The target is a Rho termination factor N-terminal domain-containing protein from Ruegeria.

Target sequence: MGQKSIKILVTAAFSFEGAIRTPGQTLTVPEDLAKNLFERGRAELANGGEDVDKPLDEMTVAELRDLAKEYEIDGADKMKKPELIDAIEAAEDD

Starting nanobody binder, numbered sequentially along the chain: QVQLVESGGGLVQAGGSLRLSCAASGSTLRRYYVGWYRQAPGKQRELVAAIISPGRIIYADSVKGRFTLSRDNAKNTVYLQMNSLKPEDTAVYYCNVNSNGNYWGQGTQVTVSS

Backbone model:
Amino acid sequence: MGQKSIKILVTAAFSFEGAIRTPGQTLTVPEDLAKNLFERGRAELANGGEDVDKPLDEMTVAELRDLAKEYEIDGADKMKKPELIDAIEAAEDD
Amino acid sequence: QVQLVESGGGLVQAGGSLRLSCAASGSTLRRYYVGWYRQAPGKQRELVAAIISPGRIIYADSVKGRFTLSRDNAKNTVYLQMNSLKPEDTAVYYCNVNSNGNYWGQGTQVTVSS
Repeated sequence: MGQKSIKILVTAAFSFEGAIRTPGQTLTVPEDLAKNLFERGRAELANGGEDVDKPLDEMTVAELRDLAKEYEIDGADKMKKPELIDAIEAAEDD
Repeated sequence: QVQLVESGGGLVQAGGSLRLSCAASGSTLRRYYVGWYRQAPGKQRELVAAIISPGRIIYADSVKGRFTLSRDNAKNTVYLQMNSLKPEDTAVYYCNVNSNGNYWGQGTQVTVSS
């Protein structure tokens, strides 16, 4: 239960991990909690990063690995930059 | 700057089908969280379906098995196929992209009669 995470944008206040989360905050929560918050109208989906339109060849290896992890690409932590770009492009074209 | 154009809403009998479309311009949809929300009168807006990443789609429990979300990257368009519609699905449906800005369509009314 909750093995995957979703980045959310808070739209109405709720308590999580001992803190009140307020509208406008972003945070990453387990998928089951995210779905509950969506159904109660307390959160919406948030994007995964600041530079989502940045060309892949302008990204660092660290940025590419983060994007590949978000896409759940296996073995990304062992890939070099050209392999990361190829894998990400293939996933985006599907 | 992302612009979203929604279409496909309307009046349909219970058990029927509709297909909603959300065409984007000004940026690609492939890296953004893209989804459909709905809001019925007197209720809070709720997520119906969303693409989280390539190959990862989530659905509200109330629509799972009846609605199918898909994306056509060549047309920069997201579709929501709604089958086996129920009166409880009556709502204004909104397309949403959350990127460097939070973009919403104007909404399209779906009305399911008994």

All structures and binding effects here are computed estimates that only experiments could confirm.

The first mutant is Tyr32→Leu + Tyr33→Asn, in CDR1. Tyr32 touches target Val52 and hydrogen-bonds to Asp53, while Tyr33 lies against target Lys7, Leu45, Ala46 and Asn47. The pair is predicted to bind far more tightly and becomes the parent sequence. Leu32 now rests on target Asn47 and Val52, and Asn33 hydrogen-bonds to the target's Ala46 backbone and, through its own backbone, to Asn47. Smaller side chains may let the loop settle closer, though neither substitution can be credited alone.

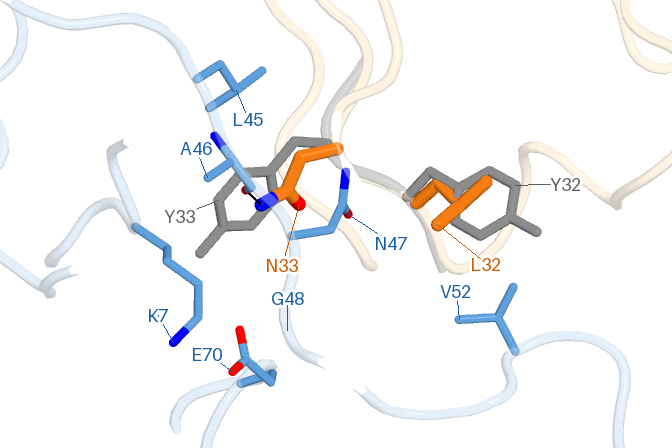
Tyr32→Leu + Tyr33→Asn near target Leu45, Ala46, Asn47 and Val52, with old side chains gray, new ones orange and target residues blue. These views use one predicted model apiece and draw its polar contacts as dashes; some don't hold up in repeat predictions, and the text doesn't count them.

Asn33→Asp + Arg56→Gly alters that new asparagine and a CDR2 arginine that touches target Lys4, bonds to the Ser5 backbone and pairs with Glu31 and Glu72. The mutant scores far below the parent sequence, and no reliable pose emerges. Aspartate lacks asparagine's hydrogen-bond donor, and both changes make the binder more negative against an acidic target.

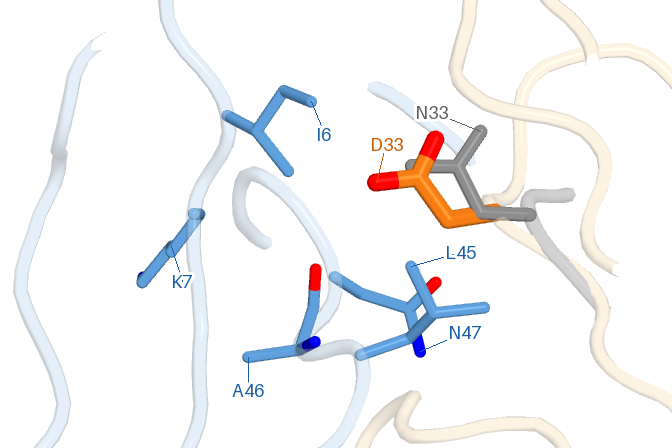
Asn33→Asp beside target Leu45, Ala46 and Asn47.

In CDR2, Ser53→Arg + Gly55→Arg replaces a serine touching target Tyr71 and a glycine with no lasting contact. This is predicted to stabilize the complex, and both substitutions join the parent sequence. Arg53 stays on target Tyr71 and adds salt bridges to Glu50 and Glu70, while Arg55 bonds to the backbone of target Ala91 and Asp93. Long, positive side chains appear to suit this acidic surface.

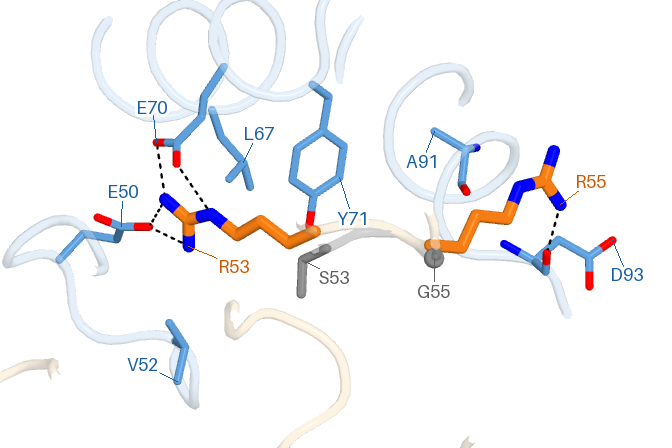
Ser53→Arg + Gly55→Arg among target Glu50, Glu70, Tyr71, Ala91 and Asp93.

Pro54→Arg + Tyr59→Leu changes a proline seated on target Tyr71, Ala91 and Glu92, and a tyrosine whose backbone bonds to target Lys35. The mutant is predicted to bind far more weakly. Arg54 trades target Tyr71 and Ala91 for the tail from Glu92 to Asp94, Leu59 only grazes target Lys35, and binder Arg31 loses its bonds to the target backbone. Removing the proline may cost both a snug fit and loop rigidity.

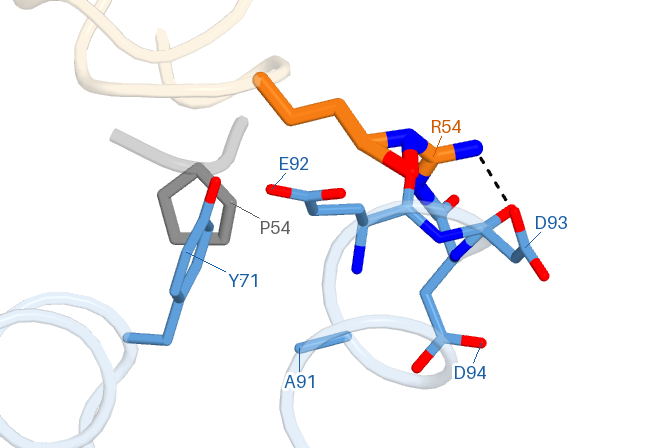
Pro54→Arg near target Tyr71 and Ala91 through Asp94.

Gly35→Asn adds a side chain where the binder only brushes target Leu45. It underperforms by a wide margin in silico. Asn35 gains no real contact, and binder Leu32 comes off target Asn47 and Val52, suggesting that the added bulk displaces CDR1.

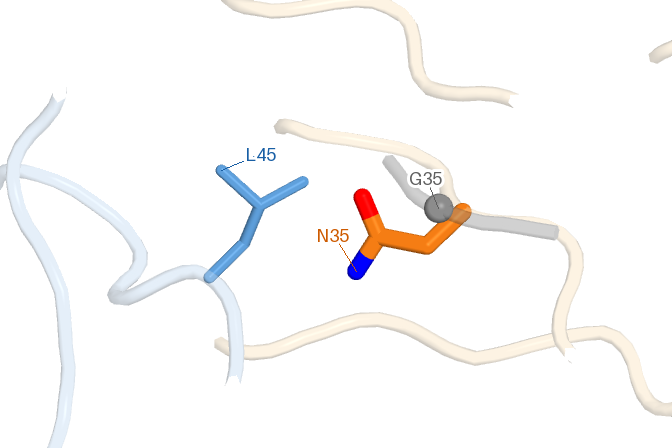
Gly35→Asn next to target Leu45.

Tyr59→His + Asn98→Tyr involves two residues that bond through their backbones, Tyr59 to target Lys35 and Asn98, in CDR3, to target Asn47. The mutant scores below the parent sequence. Both positions still bond to their partners, and Tyr98 adds packing on target Leu9 and Ala46, but binder Leu32 loses target Asn47. The larger ring may disturb the fit there.

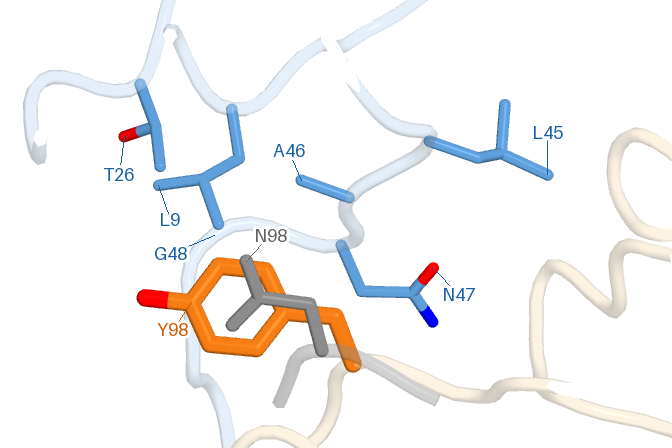
Asn98→Tyr near target Leu9, Ala46 and Asn47.

Ser27→Asn + Thr28→Asp changes CDR1 residues that hydrogen-bond to target Asp53, Thr28 through its backbone. It is predicted to destabilize the complex. Asn27 scarcely reaches the target, Asp28 holds no steady contact, and binder Arg31 leaves target Val52. Repulsion between the new carboxylate and target Asp53 is a plausible cause.

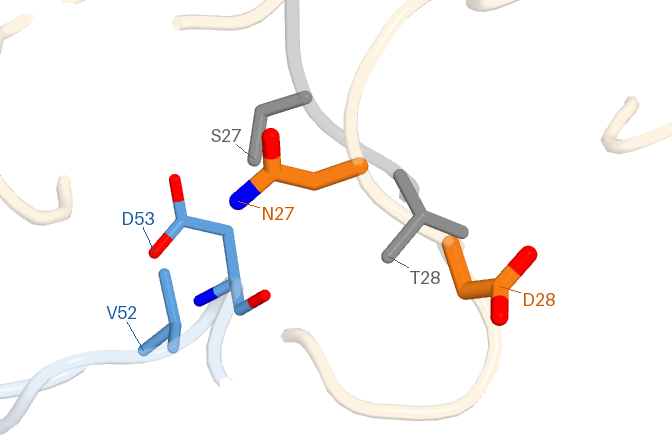
Ser27→Asn + Thr28→Asp near target Val52 and Asp53.

Gly35→Val puts a branched, nonpolar group at the glycine skimming target Leu45. Predicted binding is far weaker. Val35 does pack against that leucine, but the pose shifts, and CDR1 loses its bonds from Ser27 and Thr28 to target Asp53. As with asparagine, there seems to be too little room.

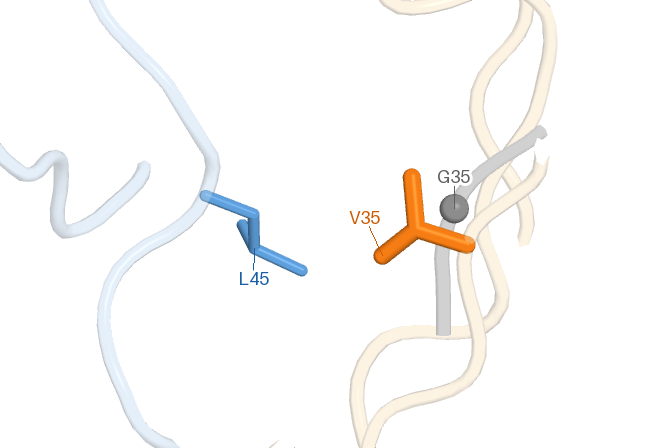
Gly35→Val next to target Leu45.

Thr28→Ile + Arg53→Leu replaces the threonine bonded to target Asp53 and the arginine that bridges target Glu50 and Glu70 while resting on Tyr71. The mutant scores far below the parent sequence. Ile28 merely leans on target Asp53, and Leu53 lies against target Glu70 and Tyr71 without the salt bridges. Nonpolar contact is probably a poor exchange for polar bonds at these carboxylates.

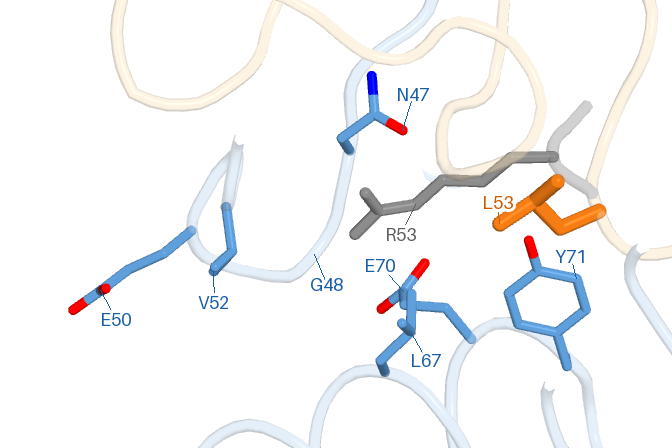
Arg53→Leu near target Glu50, Glu70 and Tyr71.

Tyr59→Lys + Asn102→Gly alters the residue whose backbone holds target Lys35 and a CDR3 asparagine at the fringe of target Glu44. It underperforms badly in silico and yields no dependable pose. A lysine near target Lys35 could be repelled, and glycine could loosen CDR3, but there are no modelled contacts to support either idea.

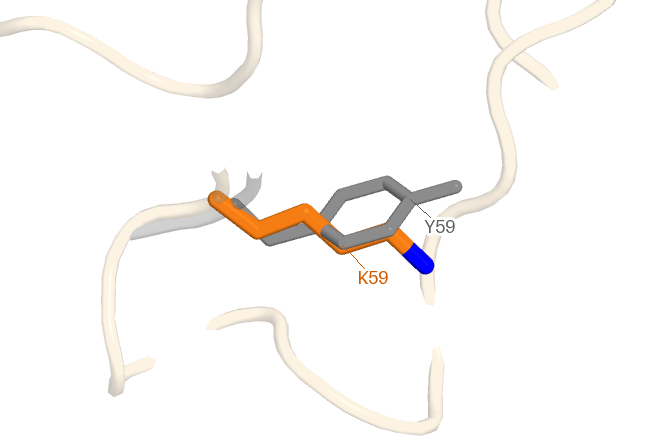
Tyr59→Lys laid onto the parent sequence's pose, with no target residue close enough to draw.

Gly35→Ser places a small hydroxyl side chain at the glycine's glancing contact with target Leu45. It scores about level with the parent sequence, which keeps its glycine. Ser35 hardly touches the target, and the CDR1 contacts survive. Serine apparently fits where asparagine and valine are too large.

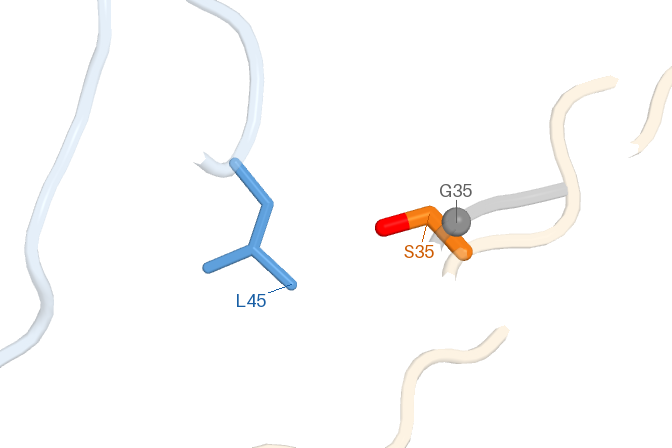
Gly35→Ser next to target Leu45.

Asn33→Gly + Arg56→Thr removes the amide bonded to the target's Ala46 backbone and the arginine engaging target Lys4, Ser5 and Glu31. The mutant is predicted to bind far more weakly, with no trustworthy pose. Neither replacement can supply the original side-chain bonds, so at least one of these sites is probably an anchor.

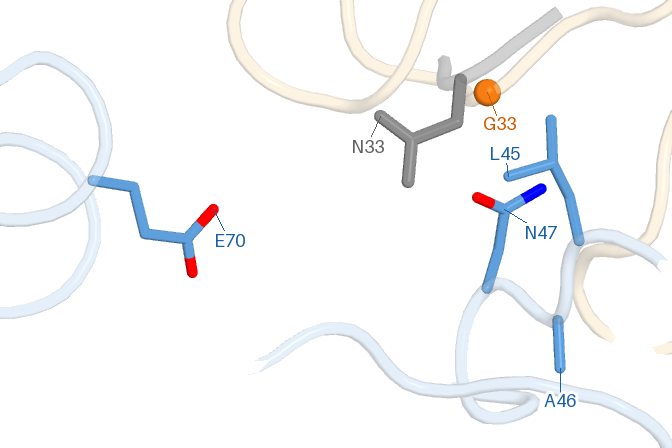
Asn33→Gly beside target Leu45, Ala46 and Asn47.

Tyr59→Leu now appears alone, at the position whose backbone bonds to target Lys35. It outperforms the parent sequence in silico and is carried forward. The backbone bond remains, binder Ile58 gains contact with target Ile6, and framework Arg71 bonds to the target's Glu92 backbone. Leucine itself adds no contact, so its benefit may be indirect. The result also points to Pro54→Arg as the likely liability in their earlier pairing.

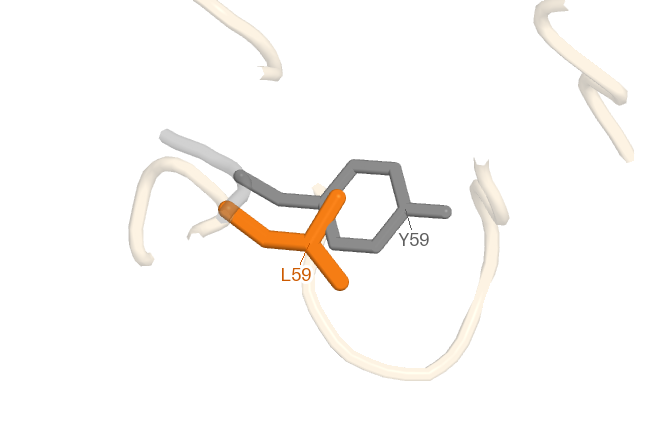
Tyr59→Leu, with no target residue close enough to draw.

Arg31→Leu + Pro54→Ala changes two well-connected residues. Arg31 bonds to the backbone of target Val52 and Lys54, packs against Val52 and Leu56, and pairs with Glu92, while Pro54 sits on target Tyr71, Ala91 and Glu92. The mutant is predicted to destabilize the complex greatly. Leu31 touches only target Asp53, Ala54 lies on target Glu70 and Tyr71, and binder Arg53 loses its salt bridges. Both loops seem to lose their seating, though the blame cannot be divided.

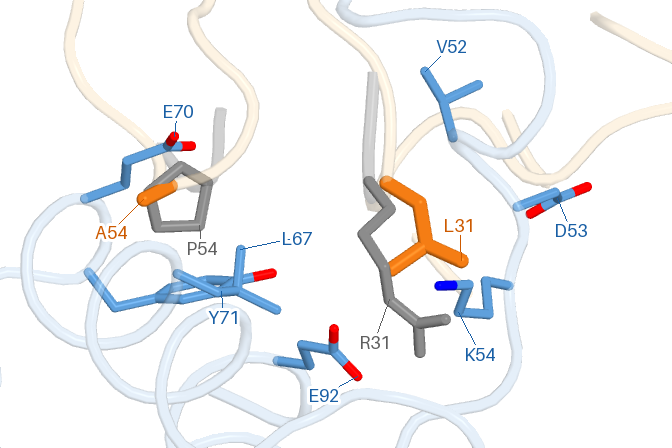
Arg31→Leu + Pro54→Ala near target Val52, Asp53, Lys54, Glu70, Tyr71 and Glu92.

Asn33→Ser + Asn98→Gly shortens the asparagines that bond to target Asn47, of which Asn33 also engages Leu45 and Ala46. It scores far below the parent sequence. Ser33 keeps only its backbone bond to target Asn47, and Gly98 just grazes target Leu45. Serine is probably too short to reach the target's Ala46 backbone, and glycine may leave CDR3 too flexible.

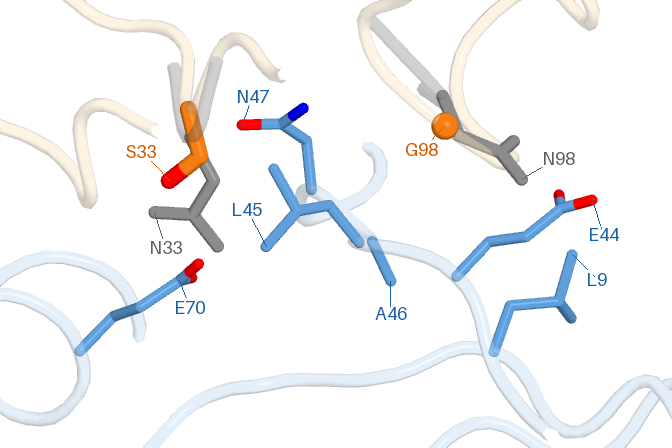
Asn33→Ser + Asn98→Gly along target Leu45, Ala46 and Asn47.

Asn33→Leu + Asn102→Arg replaces the asparagine bonded to target Ala46 and Asn47 and the one loosely neighboring target Glu44. Binding is predicted to be far weaker. Arg102 gains a salt bridge to target Glu44 and contacts with Leu9 and Leu45, but Leu33 retains only packing on target Leu45, and binder Thr28 loses target Val52 and Asp53. Leucine is about asparagine's size, which suggests that the amide's hydrogen bonding matters.

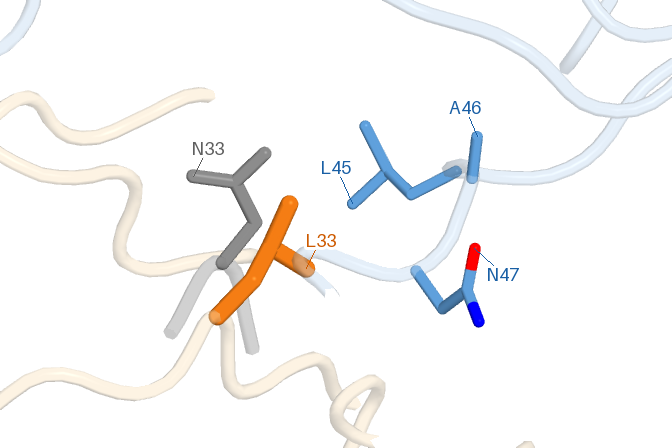
Asn33→Leu beside target Leu45, Ala46 and Asn47.

Arg55→Asp + Ile58→Leu changes an arginine that touches target Ala91 and bonds to the Asp93 backbone, and an isoleucine resting on target Ile6. The mutant underperforms in silico. Leu58 extends its contacts to target Glu31, Lys35 and Phe38, but Asp55 finds no steady partner and binder Asn73 loses its bonds to target Asp94. The charge reversal likely repels the target's acidic tail.

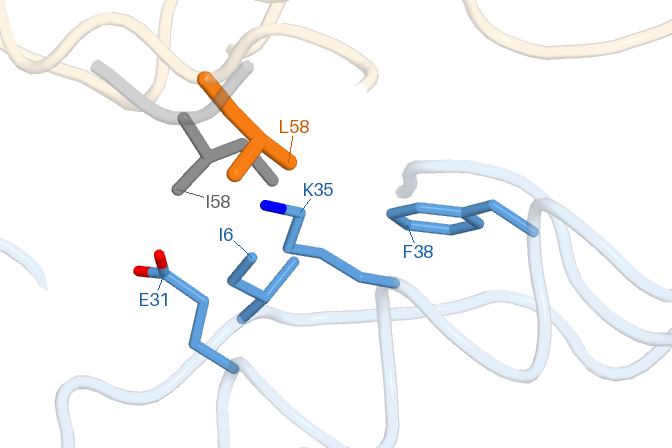
Ile58→Leu among target Ile6, Glu31, Lys35 and Phe38.

Ser27→Thr + Arg30→Met alters the serine bonded to target Asp53 and an arginine paired with target Glu92. It is predicted to bind more weakly. Thr27 makes only faint contact, though binder Thr28 gains a bond to target Asp53, and Met30 lies against target Glu92 without a salt bridge. The lost charge pair is a plausible cost.

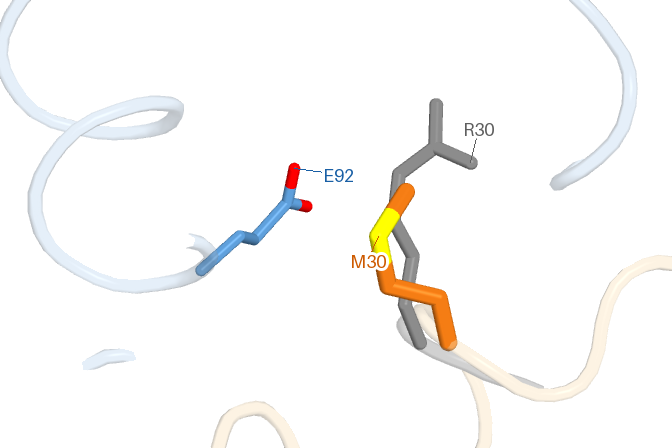
Arg30→Met beside target Glu92.

The best design carries Tyr32→Leu + Tyr33→Asn + Ser53→Arg + Gly55→Arg + Tyr59→Leu and is predicted to bind far more tightly than the start, with a confidently modelled interface.

Its sequence is: QVQLVESGGGLVQAGGSLRLSCAASGSTLRRLNVGWYRQAPGKQRELVAAIIRPRRIILADSVKGRFTLSRDNAKNTVYLQMNSLKPEDTAVYYCNVNSNGNYWGQGTQVTVSS

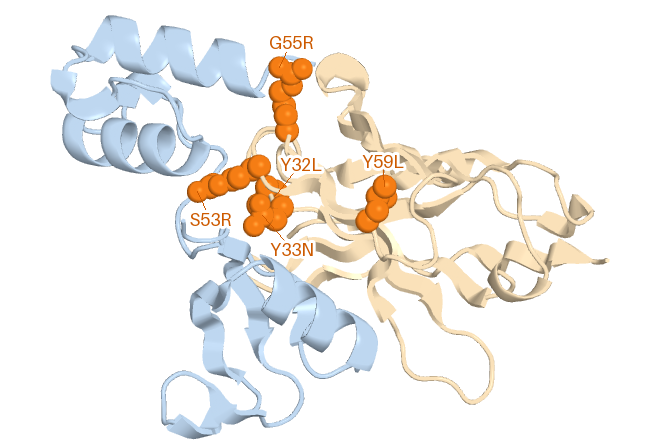
The whole final complex, with the target pale blue, the binder pale orange and side chains that differ from the start shown as orange spheres.

The predictions favor a binder that meets this target's acidic surface with arginines: Arg30 and Arg31 at target Glu92, Arg53 at target Glu50 and Glu70, Arg55 at the target's tail, and Arg56 at target Glu31. Along target Leu45 to Asp53, they favor close hydrogen bonding from the binder's Ser27, Thr28, Asn33 and Asn98, with Leu32 providing compact packing. Binder position 54 appears to need proline against target Tyr71 and Ala91, position 35 glycine or serine, and position 59 does best with leucine. Many of these preferences rest on paired substitutions and are less certain individually. The predictions argue against acidic or nonpolar replacements facing the target's carboxylates, bulk at binder position 35, and new local contacts that come at the expense of CDR1's hold on the target.